Q: A tyrosine stands on a helix of this autophagy-related protein, with a lysine about one turn along and a strand and loops nearby. That is the site for a nanobody to recognize.
The target sequence: MKPASVGYPCVACFLKKRSAEAARIREKYPDRILVIVEKGEKSDIPTIDKKKYLVPADLTVGQFVYVIHKRIKLSAEKAIFIFVDNVLPPTGALMSAVYEEKKDDDGFLYVTYSGENTCGSP
The starting nanobody: EVQLVESGGGVVQPGGSLRLSCVASRILPDDVIMAWYRQTPGNQRDWLATIVGEGLTTYADSVKGRFTVSRDNAKNTVYLQMNSLRPEDTALYYCRDDTDNYWGQGTLVTVSS

Computed backbone of the complex, before any changes:
Amino acid sequence: MKPASVGYPCVACFLKKRSAEAARIREKYPDRILVIVEKGEKSDIPTIDKKKYLVPADLTVGQFVYVIHKRIKLSAEKAIFIFVDNVLPPTGALMSAVYEEKKDDDGFLYVTYSGENTCGSP
Amino acid sequence: EVQLVESGGGVVQPGGSLRLSCVASRILPDDVIMAWYRQTPGNQRDWLATIVGEGLTTYADSVKGRFTVSRDNAKNTVYLQMNSLRPEDTALYYCRDDTDNYWGQGTLVTVSS
């Protein structure tokens, strides 16, 4: 189960709106990938203030983890883990490669962060 | 909002070196993704290098091993060290805040034999 799927009122309506948004953004920013970041529901770490990211195609997973860590203002000694489809992607992988392999049908890549090395799902 | 000012461009012979600077108008937070791009006439801007945090860097294949991006947070400055320059490196070089999509004005580098 994807973190963002909980409480959807209409799956077809949600996908149509997100697909149109993704197409518009991809036309305006063709060198970016579209990422939605959610906190794992069982994690006690801070909630991120921005959920939608235009990620440079050249950014690695490790660089993106660093950005999320700093954005939530977590102390340096506390780790976070990022999950795609409940799997930890390799830190050296390009976000663009992960995006092409794992993006949702709506054009966005859904990423969960957690303070635990296992993905929390409701 | 941030303003970015590039400098350090100029004319250099092939095989030479230049160091470009990008000074930000205020402190760049550690989570800000900073990058260098270049543009030749009639073409789109090409990505060259990205830096985030304490030196998490990535480079385009065309410049890997020759260019080095670094940042000095105390001076709000990002650098691009360019070595072993070639005529095809001639371009207008831009600094970009990739997080918030702010561009500098560009600095011209000419590599001429």
Residues are numbered sequentially along each chain, not by an antibody scheme. What kind of evidence is there?

A: Every structure and outcome here is a computer prediction, based on how a model rates the interface, and none is measured. Each mutant is compared with the incumbent, the best design so far. At the outset, the model cannot place the nanobody on the target with confidence.

Q: What does N101W do in CDR3?

A: With no reliable pose, Asn101 has no known partners. The substitution is predicted to weaken binding. The mutant's placement is just as uncertain, so contacts offer no explanation.

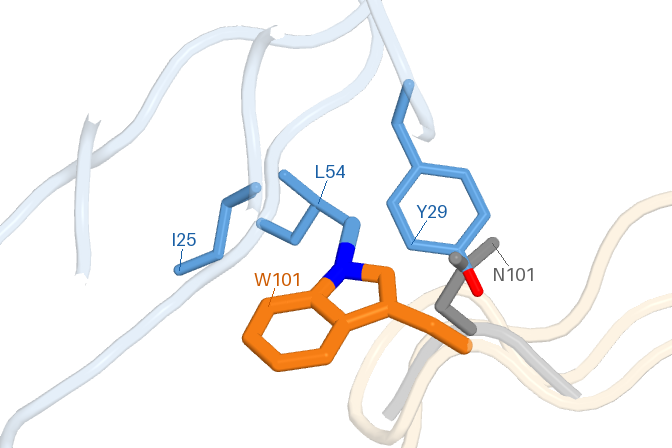
N101W near target Ile25, Tyr29 and Leu54, with the old binder laid onto the new pose, the old side chain gray, the new one orange and target residues blue. Here and below, any dashes link polar atoms that lie close in one sampled model; only those that persist from model to model count as bonds in the text.

Q: And L56I, in CDR2?

A: Leu56 has no assignable contacts either. This mutant is less likely to bind, by the model, and it too lacks a trustworthy pose from which to read a cause.

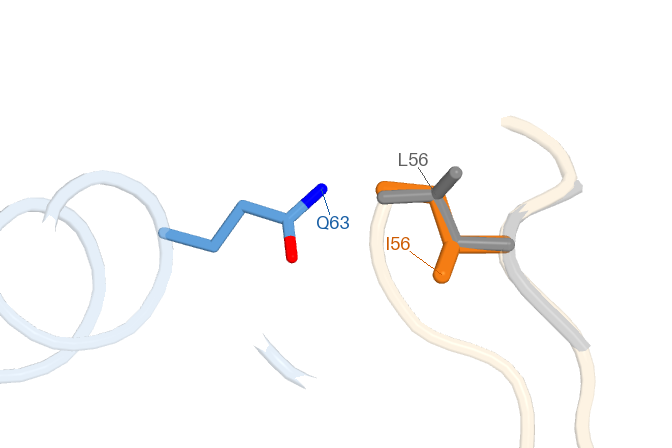
L56I beside target Gln63, with the old binder laid onto the new pose.

Q: What about T57A, next door?

A: Thr57 likewise has no defined partner. Trimming it is predicted to strengthen binding, and the mutant becomes the incumbent. A credible pose now appears, with Ala57 just grazing target Gln63. So faint a contact hardly explains the gain; perhaps the smaller residue lets CDR2 settle against the helix.

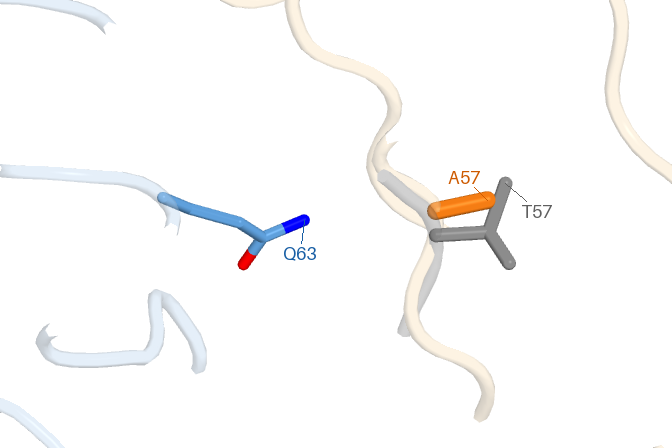
T57A beside target Gln63.

Q: How does N101W fare with Ala57 in place?

A: Asn101 now brushes target Tyr29 and Arg32. The mutant is far less likely to bind, by the model. The pose becomes unreliable again, which suggests that this arrangement cannot accommodate the large ring.

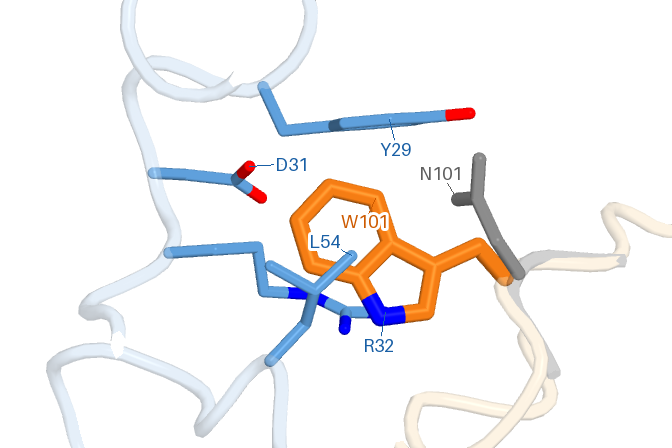
N101W laid onto the earlier design's pose, near target Tyr29, Asp31, Arg32 and Leu54.

Q: What happens with T58N in CDR2?

A: The binder's Thr58 lies in faint contact with target Asp58, Thr60 and Gln63. The model predicts stronger binding, so Asn58 joins Ala57 in the incumbent. It hydrogen-bonds to the backbone of target Asp58 and rests against Thr60. Elsewhere, binder Asp31 comes up against target Lys70, and binder Thr50 gains a backbone hydrogen bond with target Gln63. The amide probably reaches a partner that threonine cannot, seating the whole face more closely.

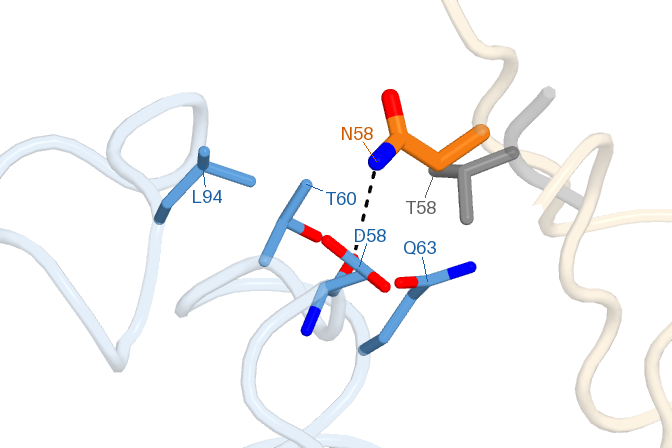
T58N among target Asp58, Thr60, Gln63 and Leu94.

Q: And N101W on this background?

A: Asn101 still only skims target Tyr29 and Arg32. Tryptophan is predicted to weaken binding and is not kept. It does lie against Tyr29, Arg32 and Leu54, while binder Asp98 gains a salt bridge with Arg32. These added contacts do not account for the loss, a reminder that touching more need not mean fitting better.

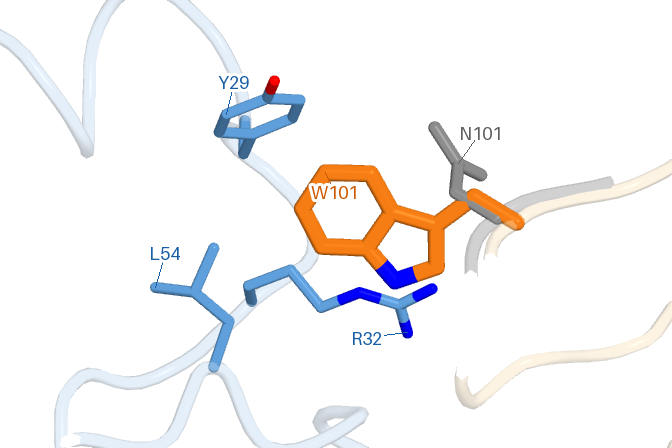
N101W with target Tyr29, Arg32 and Leu54.

Q: What does L56I do now?

A: Leu56 nestles against target Gln63 and Tyr66 and shares a backbone hydrogen bond with Gln63. By the model, the mutant is less likely to bind. Isoleucine retains all those contacts, so the cause is unclear, though branching closer to the backbone may suit this loop less well.

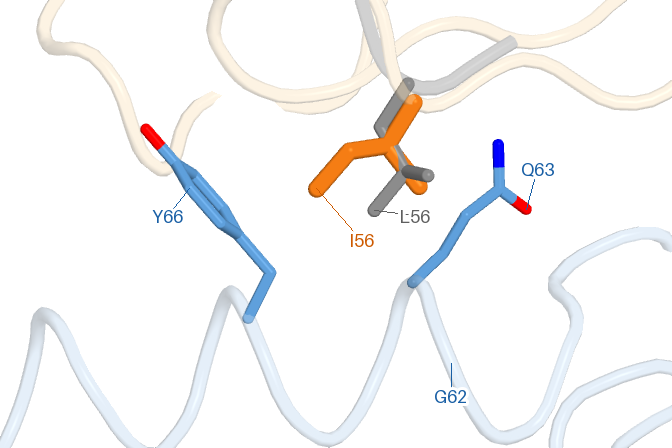
L56I with target Gly62, Gln63 and Tyr66.

Q: What about D30E in CDR1?

A: Asp30 hydrogen-bonds to target Tyr66 and forms a salt bridge with Lys70. The mutant is about as likely to bind, by the model, and Asp30 stays. Glutamate keeps the salt bridge and leans on Lys70, but gives up the bond to Tyr66. The exchange seems roughly even, with the negative charge preserved.

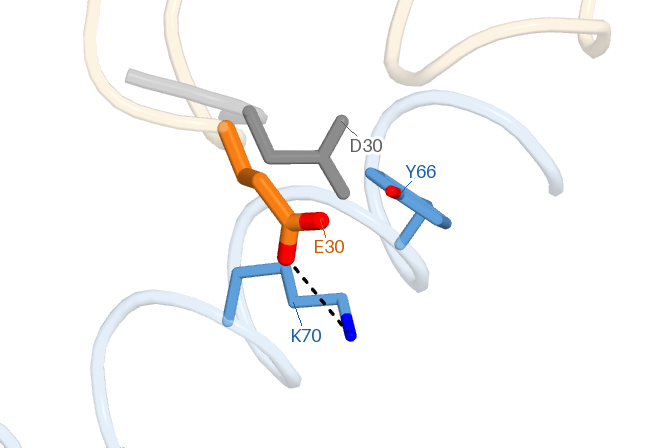
D30E with target Tyr66 and Lys70.

Q: And V52L in CDR2?

A: Val52 sits against Gln63 and Tyr66 on the target helix. Leucine is predicted to weaken binding greatly. The model loses confidence in the pose, plausibly because a longer side chain pushes apart surfaces that already meet.

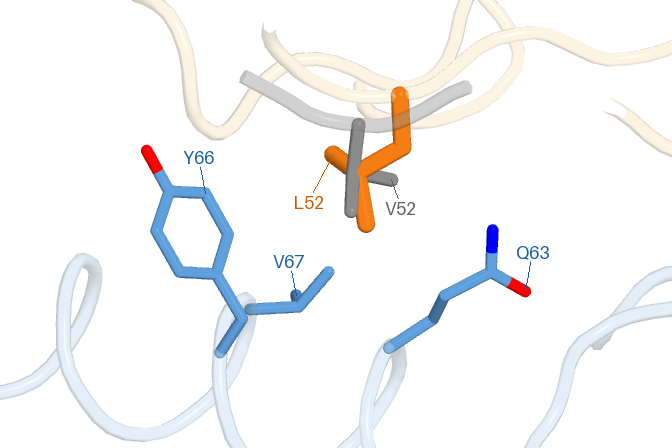
V52L near target Gln63, Tyr66 and Val67.

Q: What does I51A do, one position earlier?

A: Ile51 makes only glancing contact with target Gln63. The mutant is much less likely to bind, by the model. Alanine keeps that faint contact, but binder Asp31 comes away from target Lys70. This position usually points into an antibody domain's core, so the isoleucine may support the binding loops from behind.

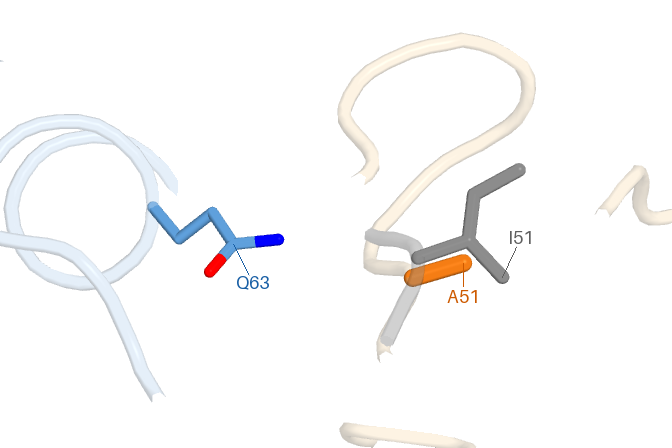
I51A beside target Gln63.

Q: What happens with R96Y, at the base of CDR3?

A: Arg96 forms a salt bridge with the target's Asp31, while lying close to the like charge of target Arg32. The substitution is predicted to weaken binding. Tyrosine loses the bridge and merely brushes Arg32. The ion pair appears to be worth more than relief from the repulsion.

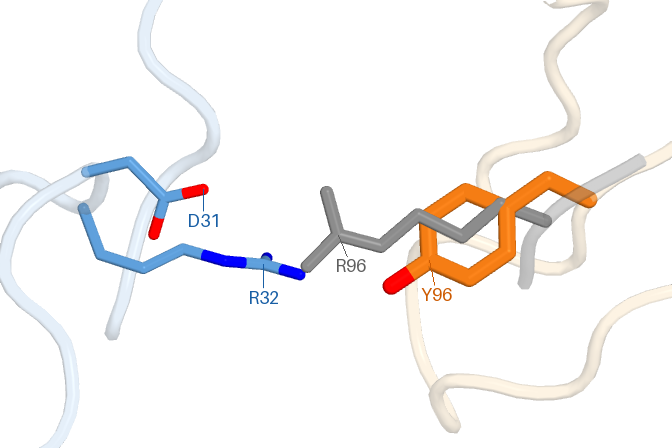
R96Y with target Asp31 and Arg32.

Q: And D31N, at the binder's own Asp31 in CDR1?

A: That aspartate rests against target Lys70. The model makes the mutant less likely to bind. Asparagine is nearly the same shape and keeps the contact, so the likely cost is the loss of a negative charge beside target Lys70 and Arg71.

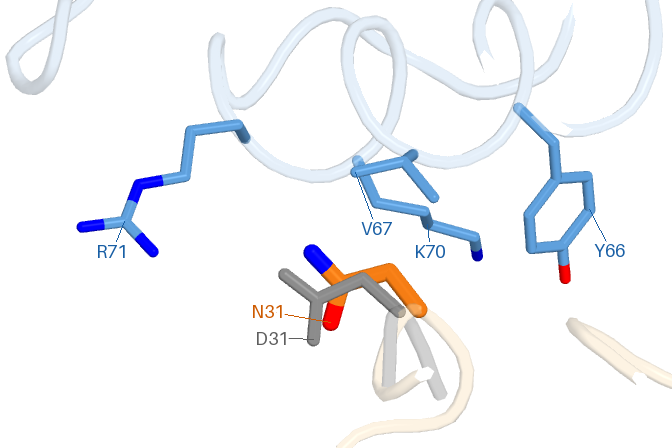
D31N with target Tyr66, Val67, Lys70 and Arg71.

Q: What does N58Q do?

A: Binder Asn58 hydrogen-bonds to the backbone of target Asp58 and lies against Thr60. Lengthening it is predicted to weaken binding sharply, and no dependable pose remains. Glutamine offers the same amide one carbon farther out, so reach seems to be what matters: a backbone partner has little freedom to adjust.

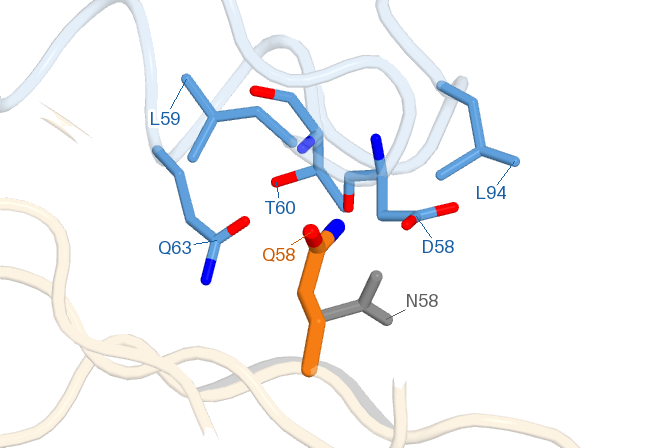
N58Q laid onto the earlier design's pose, near target Asp58, Leu59, Thr60 and Gln63.

Q: How about V52I?

A: Val52 still lies against target Gln63 and Tyr66. This mutant is far less likely to bind, by the model, and cannot be placed with confidence. Isoleucine keeps valine's branching and adds just one carbon. Together with the leucine result, that points to a space with no room for anything larger.

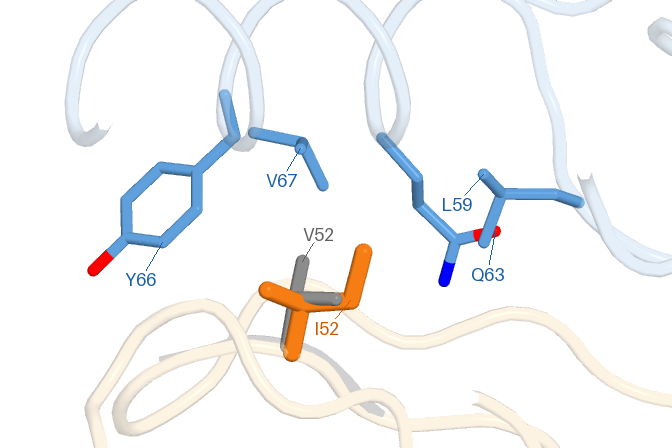
V52I near target Leu59, Gln63, Tyr66 and Val67.

Q: And G53S, in the CDR2 turn?

A: Gly53 only grazes target Tyr66. Weaker binding is predicted for the serine. It presses against Tyr66, and binder Val52 gains contact with target Val67, but binder Asp30 loses its salt bridge with Lys70. Even a small side chain may shift the binder enough to sacrifice that charge pair.

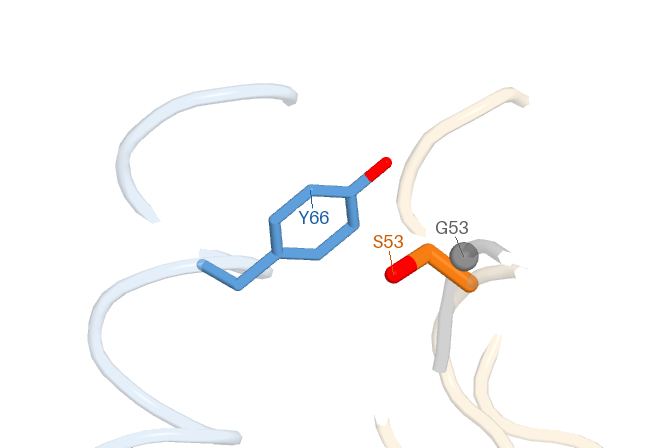
G53S beside target Tyr66.

Q: What does D98S do in CDR3?

A: Asp98 shares a backbone hydrogen bond with target Arg32 and lies against Pro56. The mutant is more likely to bind, by the model, and becomes the incumbent, carrying Ala57, Asn58 and Ser98. Serine keeps both contacts, so they do not explain the gain. A small neutral group may be easier to bury beside proline than a carboxylate, which is costly to strip of water.

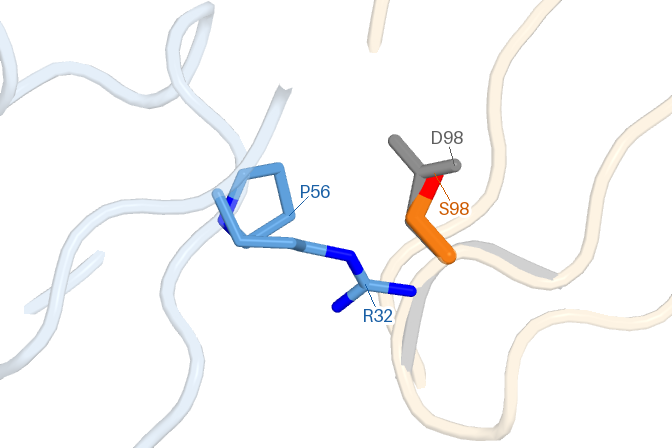
D98S with target Arg32 and Pro56.

Q: What does N101W do alongside Ser98?

A: Asn101 here makes only slight contact with target Arg32. The substitution is predicted to strengthen binding, and Trp101 enters the incumbent. Its ring spreads across target Arg32, Leu54, Val55 and Pro56, although Ser98 loses its backbone hydrogen bond with Arg32. D98S is the only difference from the previous background, where tryptophan was unfavorable. Removing that aspartate probably lets the ring settle farther along the strand, onto Val55 and Pro56.

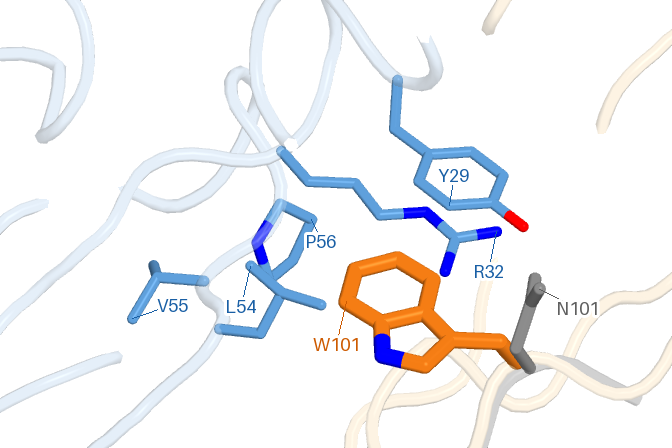
N101W with target Tyr29, Arg32, Leu54, Val55 and Pro56.

Q: And W101D?

A: Trp101 covers target Arg32, Leu54, Val55 and Pro56. With aspartate, the binder is less likely to bind, by the model, so tryptophan stays. Asp101 forms a salt bridge with Arg32, and Ser98 recovers its backbone hydrogen bond. Those polar gains apparently cannot repay the uncovering of a largely hydrophobic patch.

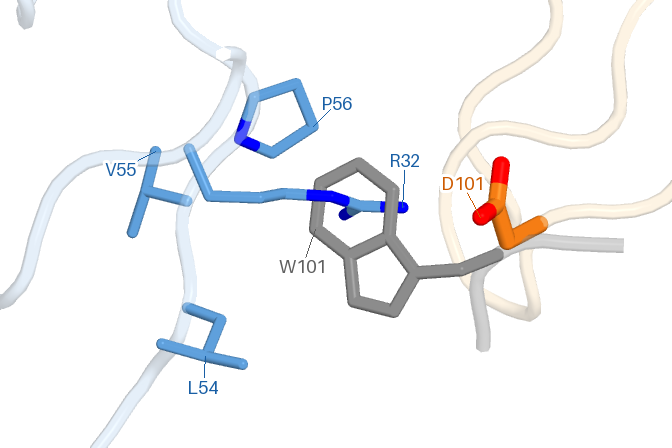
W101D with target Arg32, Leu54, Val55 and Pro56.

Q: What about I33R, in CDR1?

A: Ile33 fits against target Pro56, Leu59 and Val67. Arginine is predicted to weaken binding severely, and the pose is no longer reliable. A long, charged side chain probably finds neither room nor a partner among these nonpolar residues.

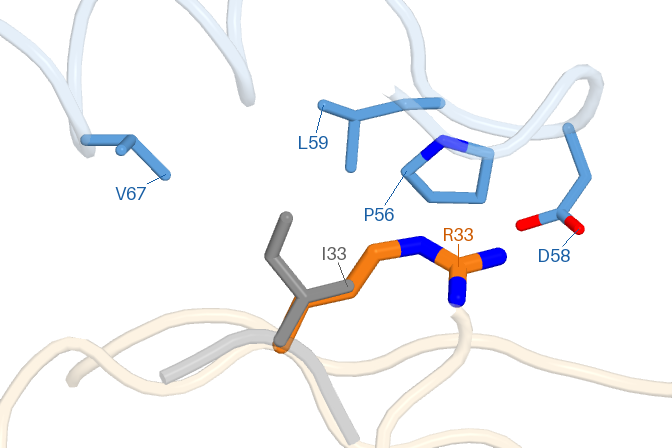
I33R laid onto the earlier design's pose, near target Pro56, Asp58, Leu59 and Val67.

Q: Which design comes out best overall?

A: The one carrying T57A/T58N/D98S/N101W. By the model, it is far more likely to bind than the starting nanobody, and its interface is predicted with confidence.
Its sequence: EVQLVESGGGVVQPGGSLRLSCVASRILPDDVIMAWYRQTPGNQRDWLATIVGEGLANYADSVKGRFTVSRDNAKNTVYLQMNSLRPEDTALYYCRDSTDWYWGQGTLVTVSS

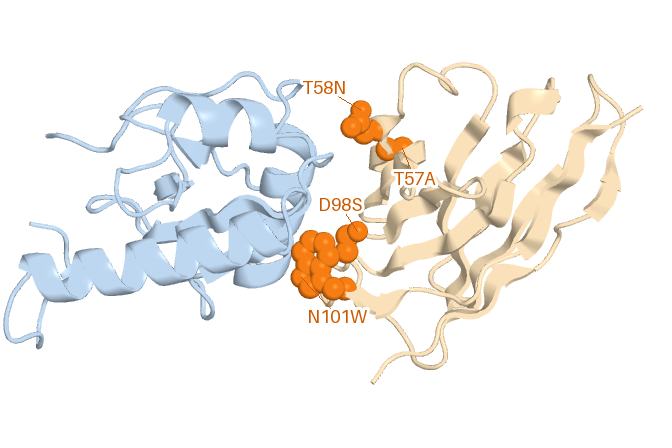
The final complex, with the target pale blue, the binder pale orange and the side chains that differ from the start as orange spheres.

Q: What does this target want from a binder?

A: The predictions favor a closely fitted nonpolar center bordered by matched charges. Binder Ile33 meets target Pro56, Leu59 and Val67, while Val52 and Leu56 lie against Gln63 and Tyr66. Ile51, Gly53 and Ala57 seem to help the loops sit properly while touching little themselves.

The basic end of the target helix suits acidic residues. Binder Asp30 pairs with Lys70, with glutamate predicted to do about as well, and binder Asp31 pairs with Arg71 in the final model. On the other side, binder Arg96 answers the target's Asp31.

Target Asp58 draws hydrogen bonds from binder Thr50 and framework Tyr37 and Trp47, none of them varied here, and its backbone suits asparagine at binder position 58. The target's strand patch of Arg32, Leu54, Val55 and Pro56 favors tryptophan at binder position 101, but only once position 98 holds serine in place of aspartate.

On the binder, the predictions argue against enlarging Val52, Gly53 or Asn58, shrinking Ile51, swapping Leu56 for isoleucine, removing the charge from Asp31 or Arg96, and putting a charge at position 33 or 101.